The starting design is a 92-residue minibinder that lays its first helix against a bacterial DUF1653 domain-containing protein. All structures and outcomes here are predictions from modeled interfaces, not measurements.

Target sequence: MVGSGLADVRENALFGGMRDAPPQPTEPRPGLYRHYKDNPYRVTGLALHTETNEWMVVYEALYGGGGMFVRPAAMFVEMVEVGGRRVPRFARTGD

Starting binder: QNPANVFAEYMDDEDDIQVLLNFIRQQLKEGDLRGLSEIGRELRRYRRRLHRAARRRDKKELKRIAKEIEAYLEEQRKKYNLYELNVGLFRQ

Here is the predicted structure of the unmutated complex.
Amino acid sequence: MVGSGLADVRENALFGGMRDAPPQPTEPRPGLYRHYKDNPYRVTGLALHTETNEWMVVYEALYGGGGMFVRPAAMFVEMVEVGGRRVPRFARTGD
Amino acid sequence: QNPANVFAEYMDDEDDIQVLLNFIRQQLKEGDLRGLSEIGRELRRYRRRLHRAARRRDKKELKRIAKEIEAYLEEQRKKYNLYELNVGLFRQ
């Protein structure tokens, strides 16, 4: 990065680099969810991934052997295409 | 609950694979506590097949393995009167 490399490094360190977390998303709220394939889950909350500076959803599978998983919040809440229709990847079903 | 073919219907992504692996681990722990080494050996074989199918992203084999595990555990539950080996959607 010629001409701006030093300034860019200082700007990252001071103003928006690894120190400032993005605002915590308002979604997904804790509660019960279904994956578009009808698998039930519980969202327990959000956690900041300090290495990537991303908000991660912490959630638990309520089927089979269970398990606790994390996924970026943006990916958890995104719409996906299934059979030509756009549906939420996870849809809230209750508290 | 809809216990029949539950794992096979869900074996399409990474969460589903991990949920089934967690189920196998729970059954291995219960089998070990009960001293059922035959069940443990067979479940470890299924776990190896499942890991291989997952690496290959072989959805048909993943669904087949899930169906086989469910049938195997149901047969063992009857054979050894192990009512707490859960083959349904959720662990009992």

Along that helix, Asp15 meets target Tyr59, Phe69 and Arg71, while Gln18 and Val19 also lean on target Phe69. Binder Val19, Asn22, Phe23 and Gln26 follow the target's glycine-rich loop, which runs from Tyr63 to Gly67. This design is the initial running best.

The first swap, F23M, replaces a helix residue resting on target Gly64. The variant scores about level with the running best and is not kept. The pose shifts, but methionine covers the same glycine, suggesting that a ring is unnecessary.

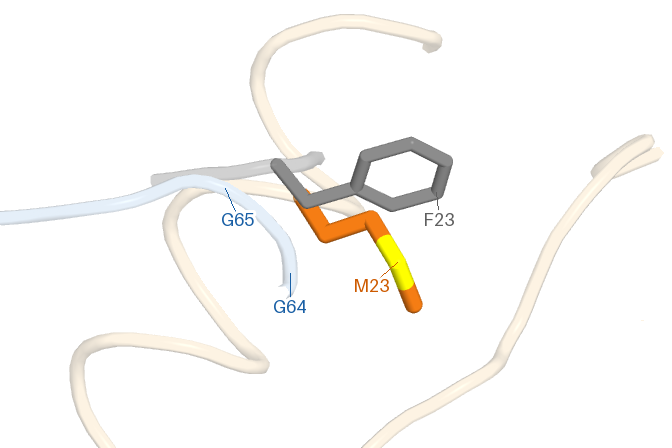
F23M beside target Gly64 and Gly65, with the old side chain gray, the new one orange and target residues blue. Each close-up shows one of several predicted models, with close polar atoms joined by dashes; the description keeps to bonds found in a majority of the models.

D12F changes an aspartate in the binder's N-terminal loop that lies against target Lys37. It underperforms in silico. No reliable pose emerges, so the cause is unclear.

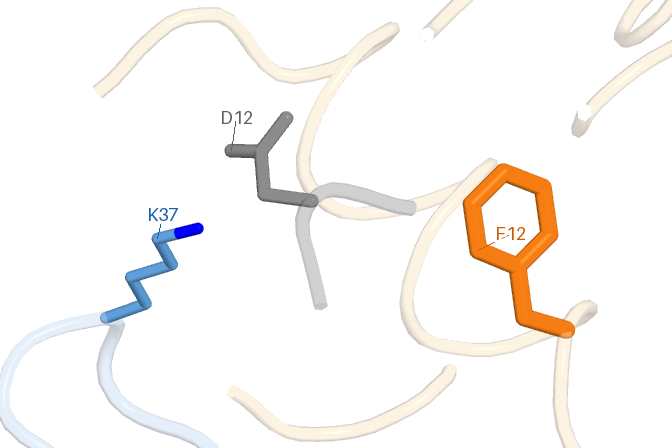
D12F overlaid on the earlier pose, near target Lys37.

D16E lengthens a helix residue that hydrogen-bonds to target Asn39 and Tyr63. The variant scores far above the start and becomes the running best. Glutamate keeps only the bond to target Asn39, so these contacts alone do not explain the gain.

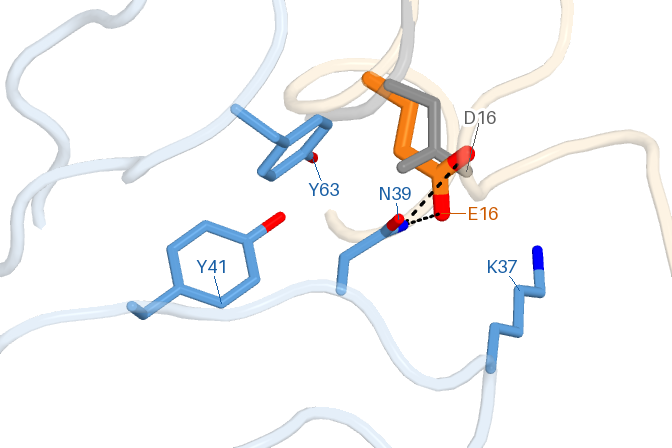
D16E with target Lys37, Asn39, Tyr41 and Tyr63.

F23E puts an acid where phenylalanine now grazes target Gly64 and Gly65. This scores below the running best. Glutamate rests on target Gly64, but the pose shifts, parting binder Ala8 and Met11 from target Met75. Glycines offer no countercharge, which may make a nonpolar neighbor preferable.

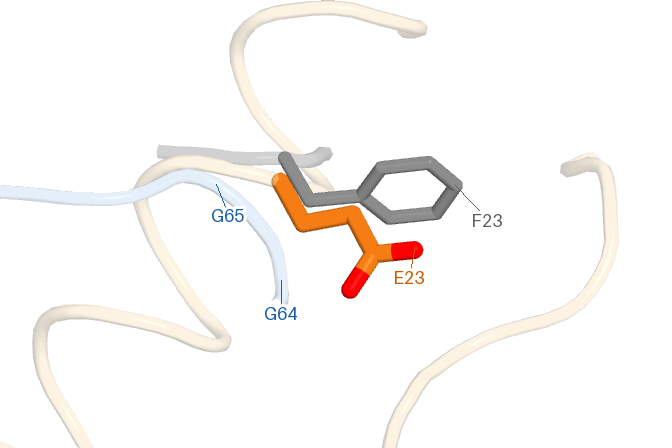
F23E beside target Gly64 and Gly65.

V6R alters a loop valine with no stable target contact. The variant underperforms the running best. Arginine brushes target Lys37 and Asp38 in a shifted pose, where binder Asp13 gains salt bridges while Ala8 and Met11 leave target Met75. The new polar contacts apparently do not repay the lost packing.

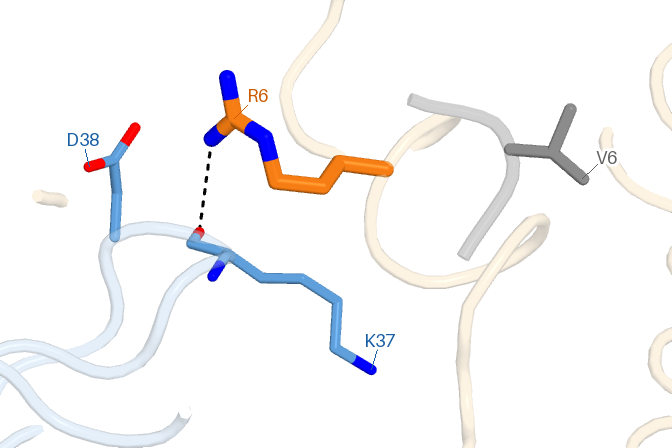
V6R near target Lys37 and Asp38, with the old binder overlaid on the new pose.

D12W and Q26S come together. In the running best, loop residue Asp12 hydrogen-bonds to target His35 and pairs with target Arg71 and Arg89, while helix residue Gln26 skims target Gly65. The pair outperforms in silico by a wide margin and joins D16E in the new running best. Trp12 only brushes target Lys37, and Ser26 has no lasting contact. The binder repositions, giving up target Met75 and bringing its Asn5 against target Glu78, Val80 and Glu81. That new attachment may explain the gain, though neither swap can be credited alone.

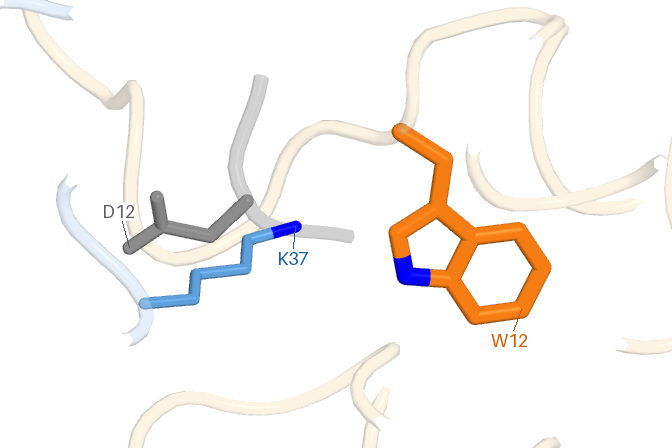
D12W near target Lys37, with the old binder overlaid on the new pose.

D15P replaces the helix aspartate that hydrogen-bonds to target Tyr59, lies against target Phe69 and forms a salt bridge with target Arg71. It scores far below the running best, and its placement is uncertain. Proline cannot supply those polar interactions and may also distort the helix.

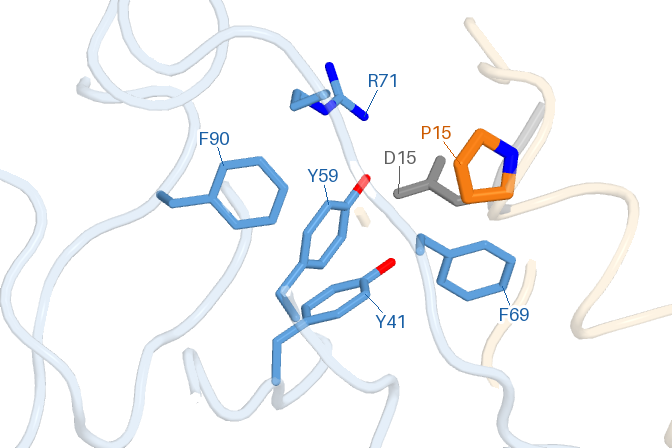
D15P overlaid on the earlier pose, near target Tyr59, Phe69 and Arg71.

F23L changes the helix ring that covers target Gly64. The result is essentially a tie, and Phe23 stays. Leucine makes the same contact, consistent with this patch accepting various nonpolar side chains.

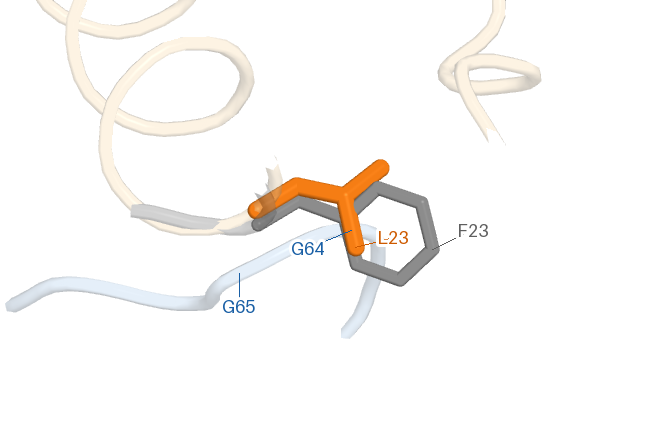
F23L beside target Gly64 and Gly65.

A8E and M11A alter two loop residues: Ala8 nestles against target Tyr36 and Val80 and shares a backbone hydrogen bond with target Glu81, while the backbone of Met11 bonds to target Lys37. Together they underperform. Ala11 keeps its bond, but Glu8 engages target Tyr36 and Val82, and binder Asn5 loses its attachment. Glutamate may be too large here, although the two effects cannot be separated.

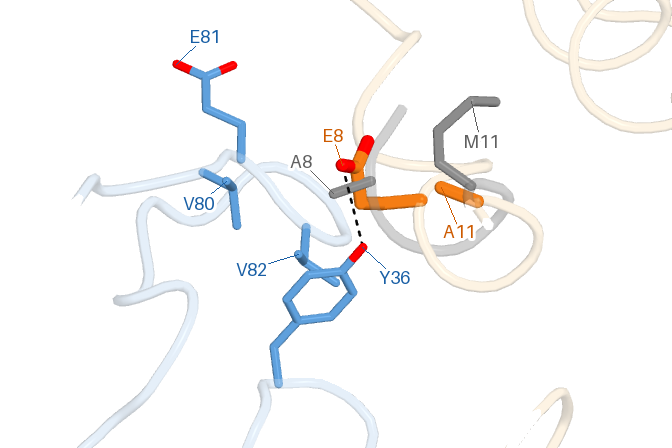
A8E and M11A with target Tyr36, Val80, Glu81 and Val82.

E16D shortens the helix glutamate, which now lies along target Lys37 in a salt bridge. The variant falls far below the running best. Aspartate makes only glancing contact with target Lys37, Tyr41 and Tyr63, and binder Asn5 loses contacts too. Glutamate has now prevailed in two backgrounds, plausibly because its extra methylene gives the acid more reach.

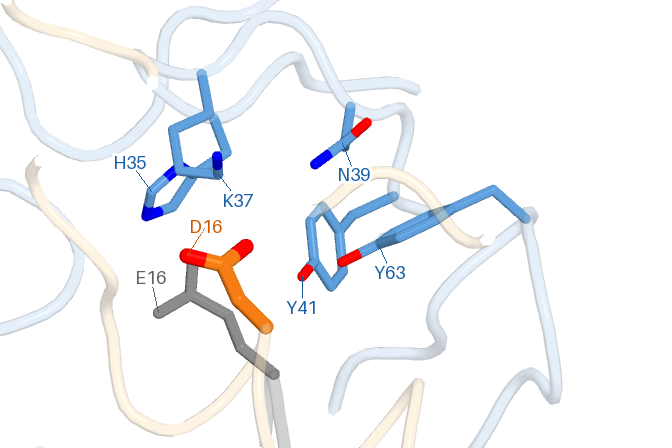
E16D with target His35, Lys37, Asn39, Tyr41 and Tyr63.

D13L exchanges the loop aspartate that pairs with target Arg71 and Arg89. It underperforms heavily in silico. Leucine finds no steady partner and the pose shifts, with binder Glu9 taking up target Arg89 as Asn5 loses its hold. The two arginines probably favor an acid at position 13.

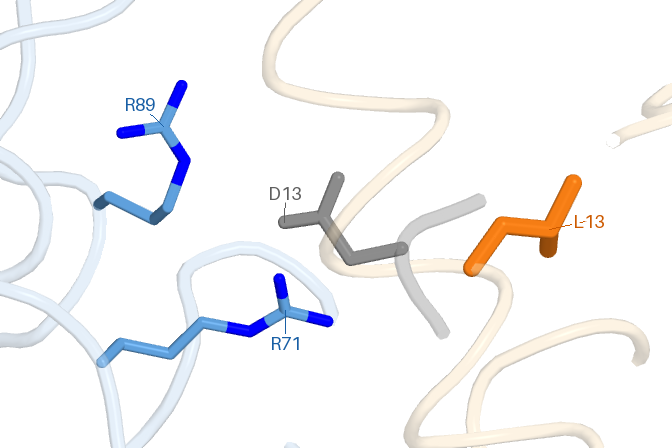
D13L with target Arg71 and Arg89.

N5V and R91P edit loops at opposite ends of the binder. Asn5 hydrogen-bonds to target Glu78, Glu81 and Arg89, while Arg91 bonds to the backbone of target Tyr36 and lies against target Lys37 and Val82. This variant scores below the running best. Val5 touches target Gly83 instead, and Pro91 has no stable contact. Both swaps remove hydrogen-bonding side chains, so either could be responsible.

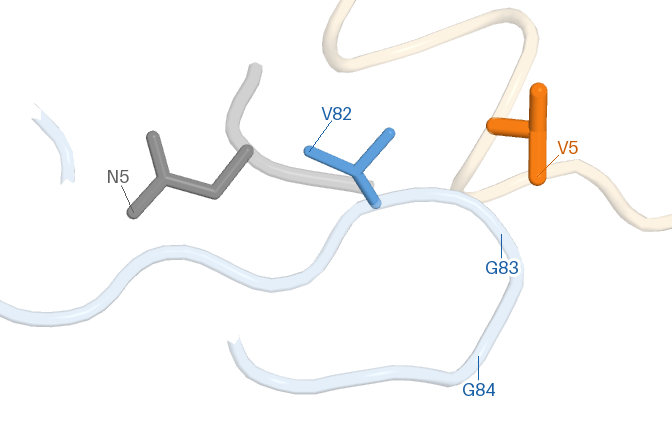
N5V near target Val82, Gly83 and Gly84, with the old binder overlaid on the new pose.

N5Y and D15Y place tyrosines at the loop site on target Val80 and the helix site facing target Tyr59 and Arg71. The combination scores far below the running best. It has no dependable pose, but crowding at either site or loss of the Asp15 salt bridge could contribute.

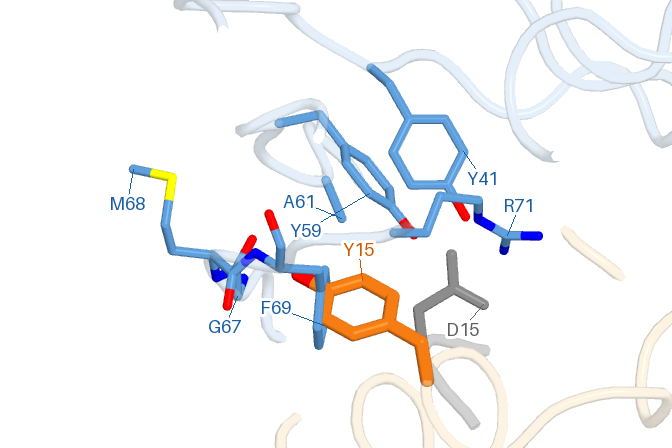
D15Y overlaid on the earlier pose, near target Tyr59, Phe69 and Arg71.

N22H changes the helix asparagine that sits on target Gly65 and hydrogen-bonds to the backbone of target Gly66. The swap underperforms by a large margin, leaving the binder's position unresolved. A ring may fit poorly where a compact amide approaches the target backbone so closely.

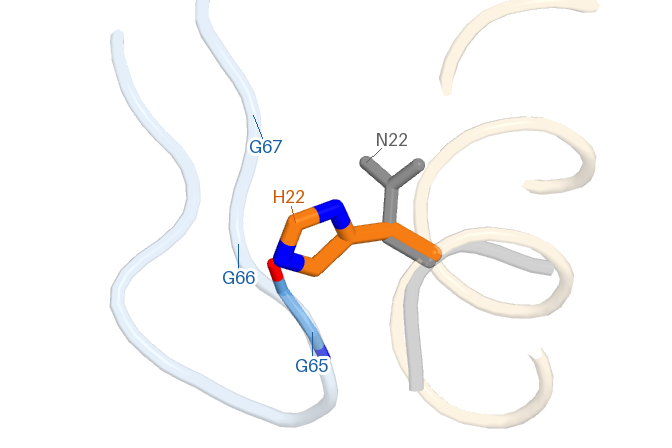
N22H overlaid on the earlier pose, near target Gly65, Gly66 and Gly67.

V6F and D15P pair a change at the loop valine grazing target Glu81 with one at the helix aspartate held by target Tyr59 and Arg71. The variant lands far below the running best and cannot be placed reliably. D15P did the same alone, so this says little about Phe6.

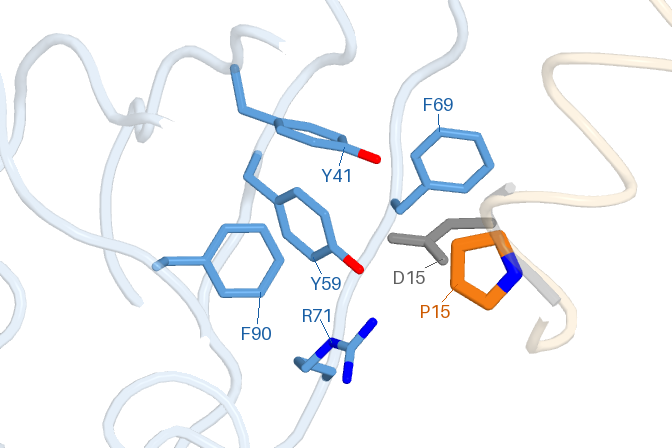
D15P overlaid on the earlier pose, with target Tyr41, Tyr59, Phe69, Arg71 and Phe90.

V6F and N22R combine that loop swap near target Glu81 with replacement of the asparagine bonded to target Gly66. They underperform severely, with no trustworthy pose. As with histidine, extra bulk at position 22 may be the problem, though V6F could contribute.

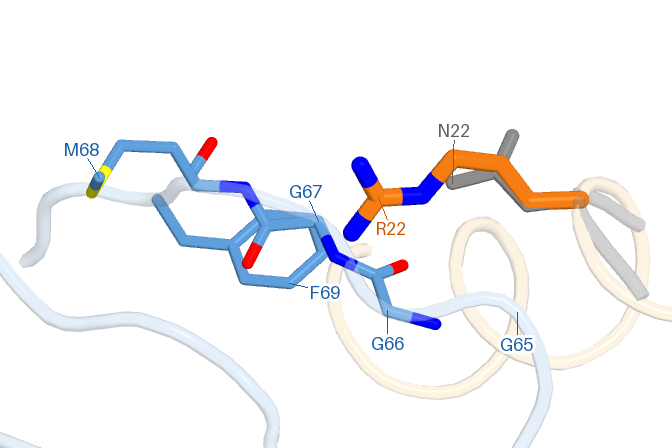
N22R overlaid on the earlier pose, near target Gly65 through Phe69.

M11F changes a loop residue that meets target Lys37 through its backbone. It scores below the running best. That bond survives, but binder Asn5 loses contact with target Glu78, Val80 and Arg89, suggesting an indirect effect on how the loop lies.

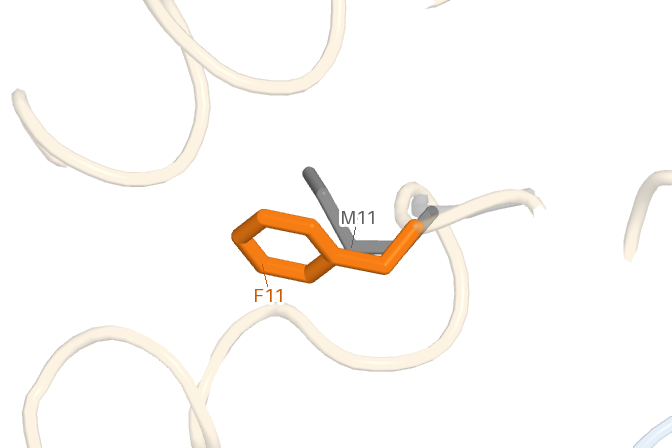
M11F, with no target residue close enough to be drawn.

F7K and W12Y replace two loop aromatics that lightly touch target Glu81 and Lys37, respectively. The pair greatly underperforms in silico. Lys7 bonds to the backbone of target Lys37 and Tyr12 still brushes that residue, but the pose shifts and binder Asn5 loses its attachment. Either original aromatic might help position the loop.

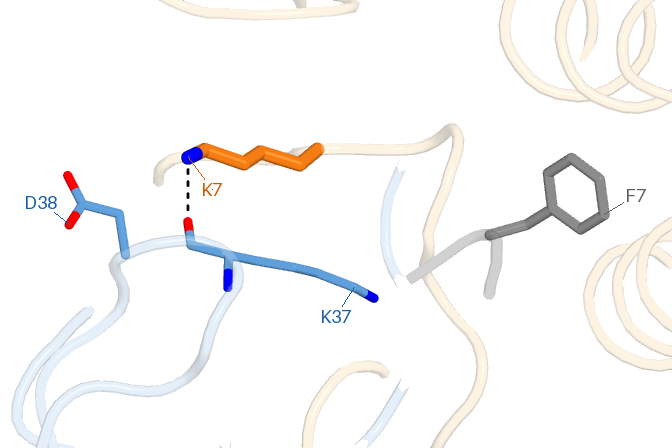
F7K near target Lys37 and Asp38, with the old binder overlaid on the new pose.

The best design overall carries D12W, D16E and Q26S. It scores far above the start, and its interface is predicted with confidence.

Final binder: QNPANVFAEYMWDEDEIQVLLNFIRSQLKEGDLRGLSEIGRELRRYRRRLHRAARRRDKKELKRIAKEIEAYLEEQRKKYNLYELNVGLFRQ

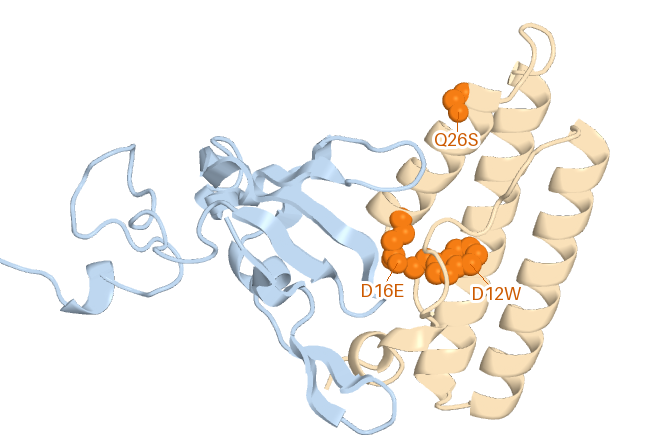
The final complex, with the target pale blue, the binder pale orange and side chains that differ from the start as orange spheres.

Against this target, the predictions favor a cluster of binder acids facing basic residues: Asp13 for target Arg71 and Arg89, Asp15 for target Arg71 and nearby Tyr59, and the longer Glu16 for target Lys37. Further along the helix, Gln18 and Val19 cover target Phe69, though neither was varied. The target's glycine-rich loop appears to suit a compact Asn22 and a nonpolar residue at binder position 23, where phenylalanine, methionine and leucine fare similarly.

The favored pose also sets binder Asn5 and the small Ala8 against the target strand at Val80 and Glu81, while the binder's tail, including Arg91, meets target Tyr36 and Lys37. Trp12 and Ser26 are best kept together, since they arrived with this pose. The predictions argue against removing the acids at binder positions 13 and 15, shortening Glu16, enlarging Asn22 or placing an acid at 23. They also urge caution throughout the N-terminal loop, where even a side chain with little target contact can dislodge Asn5.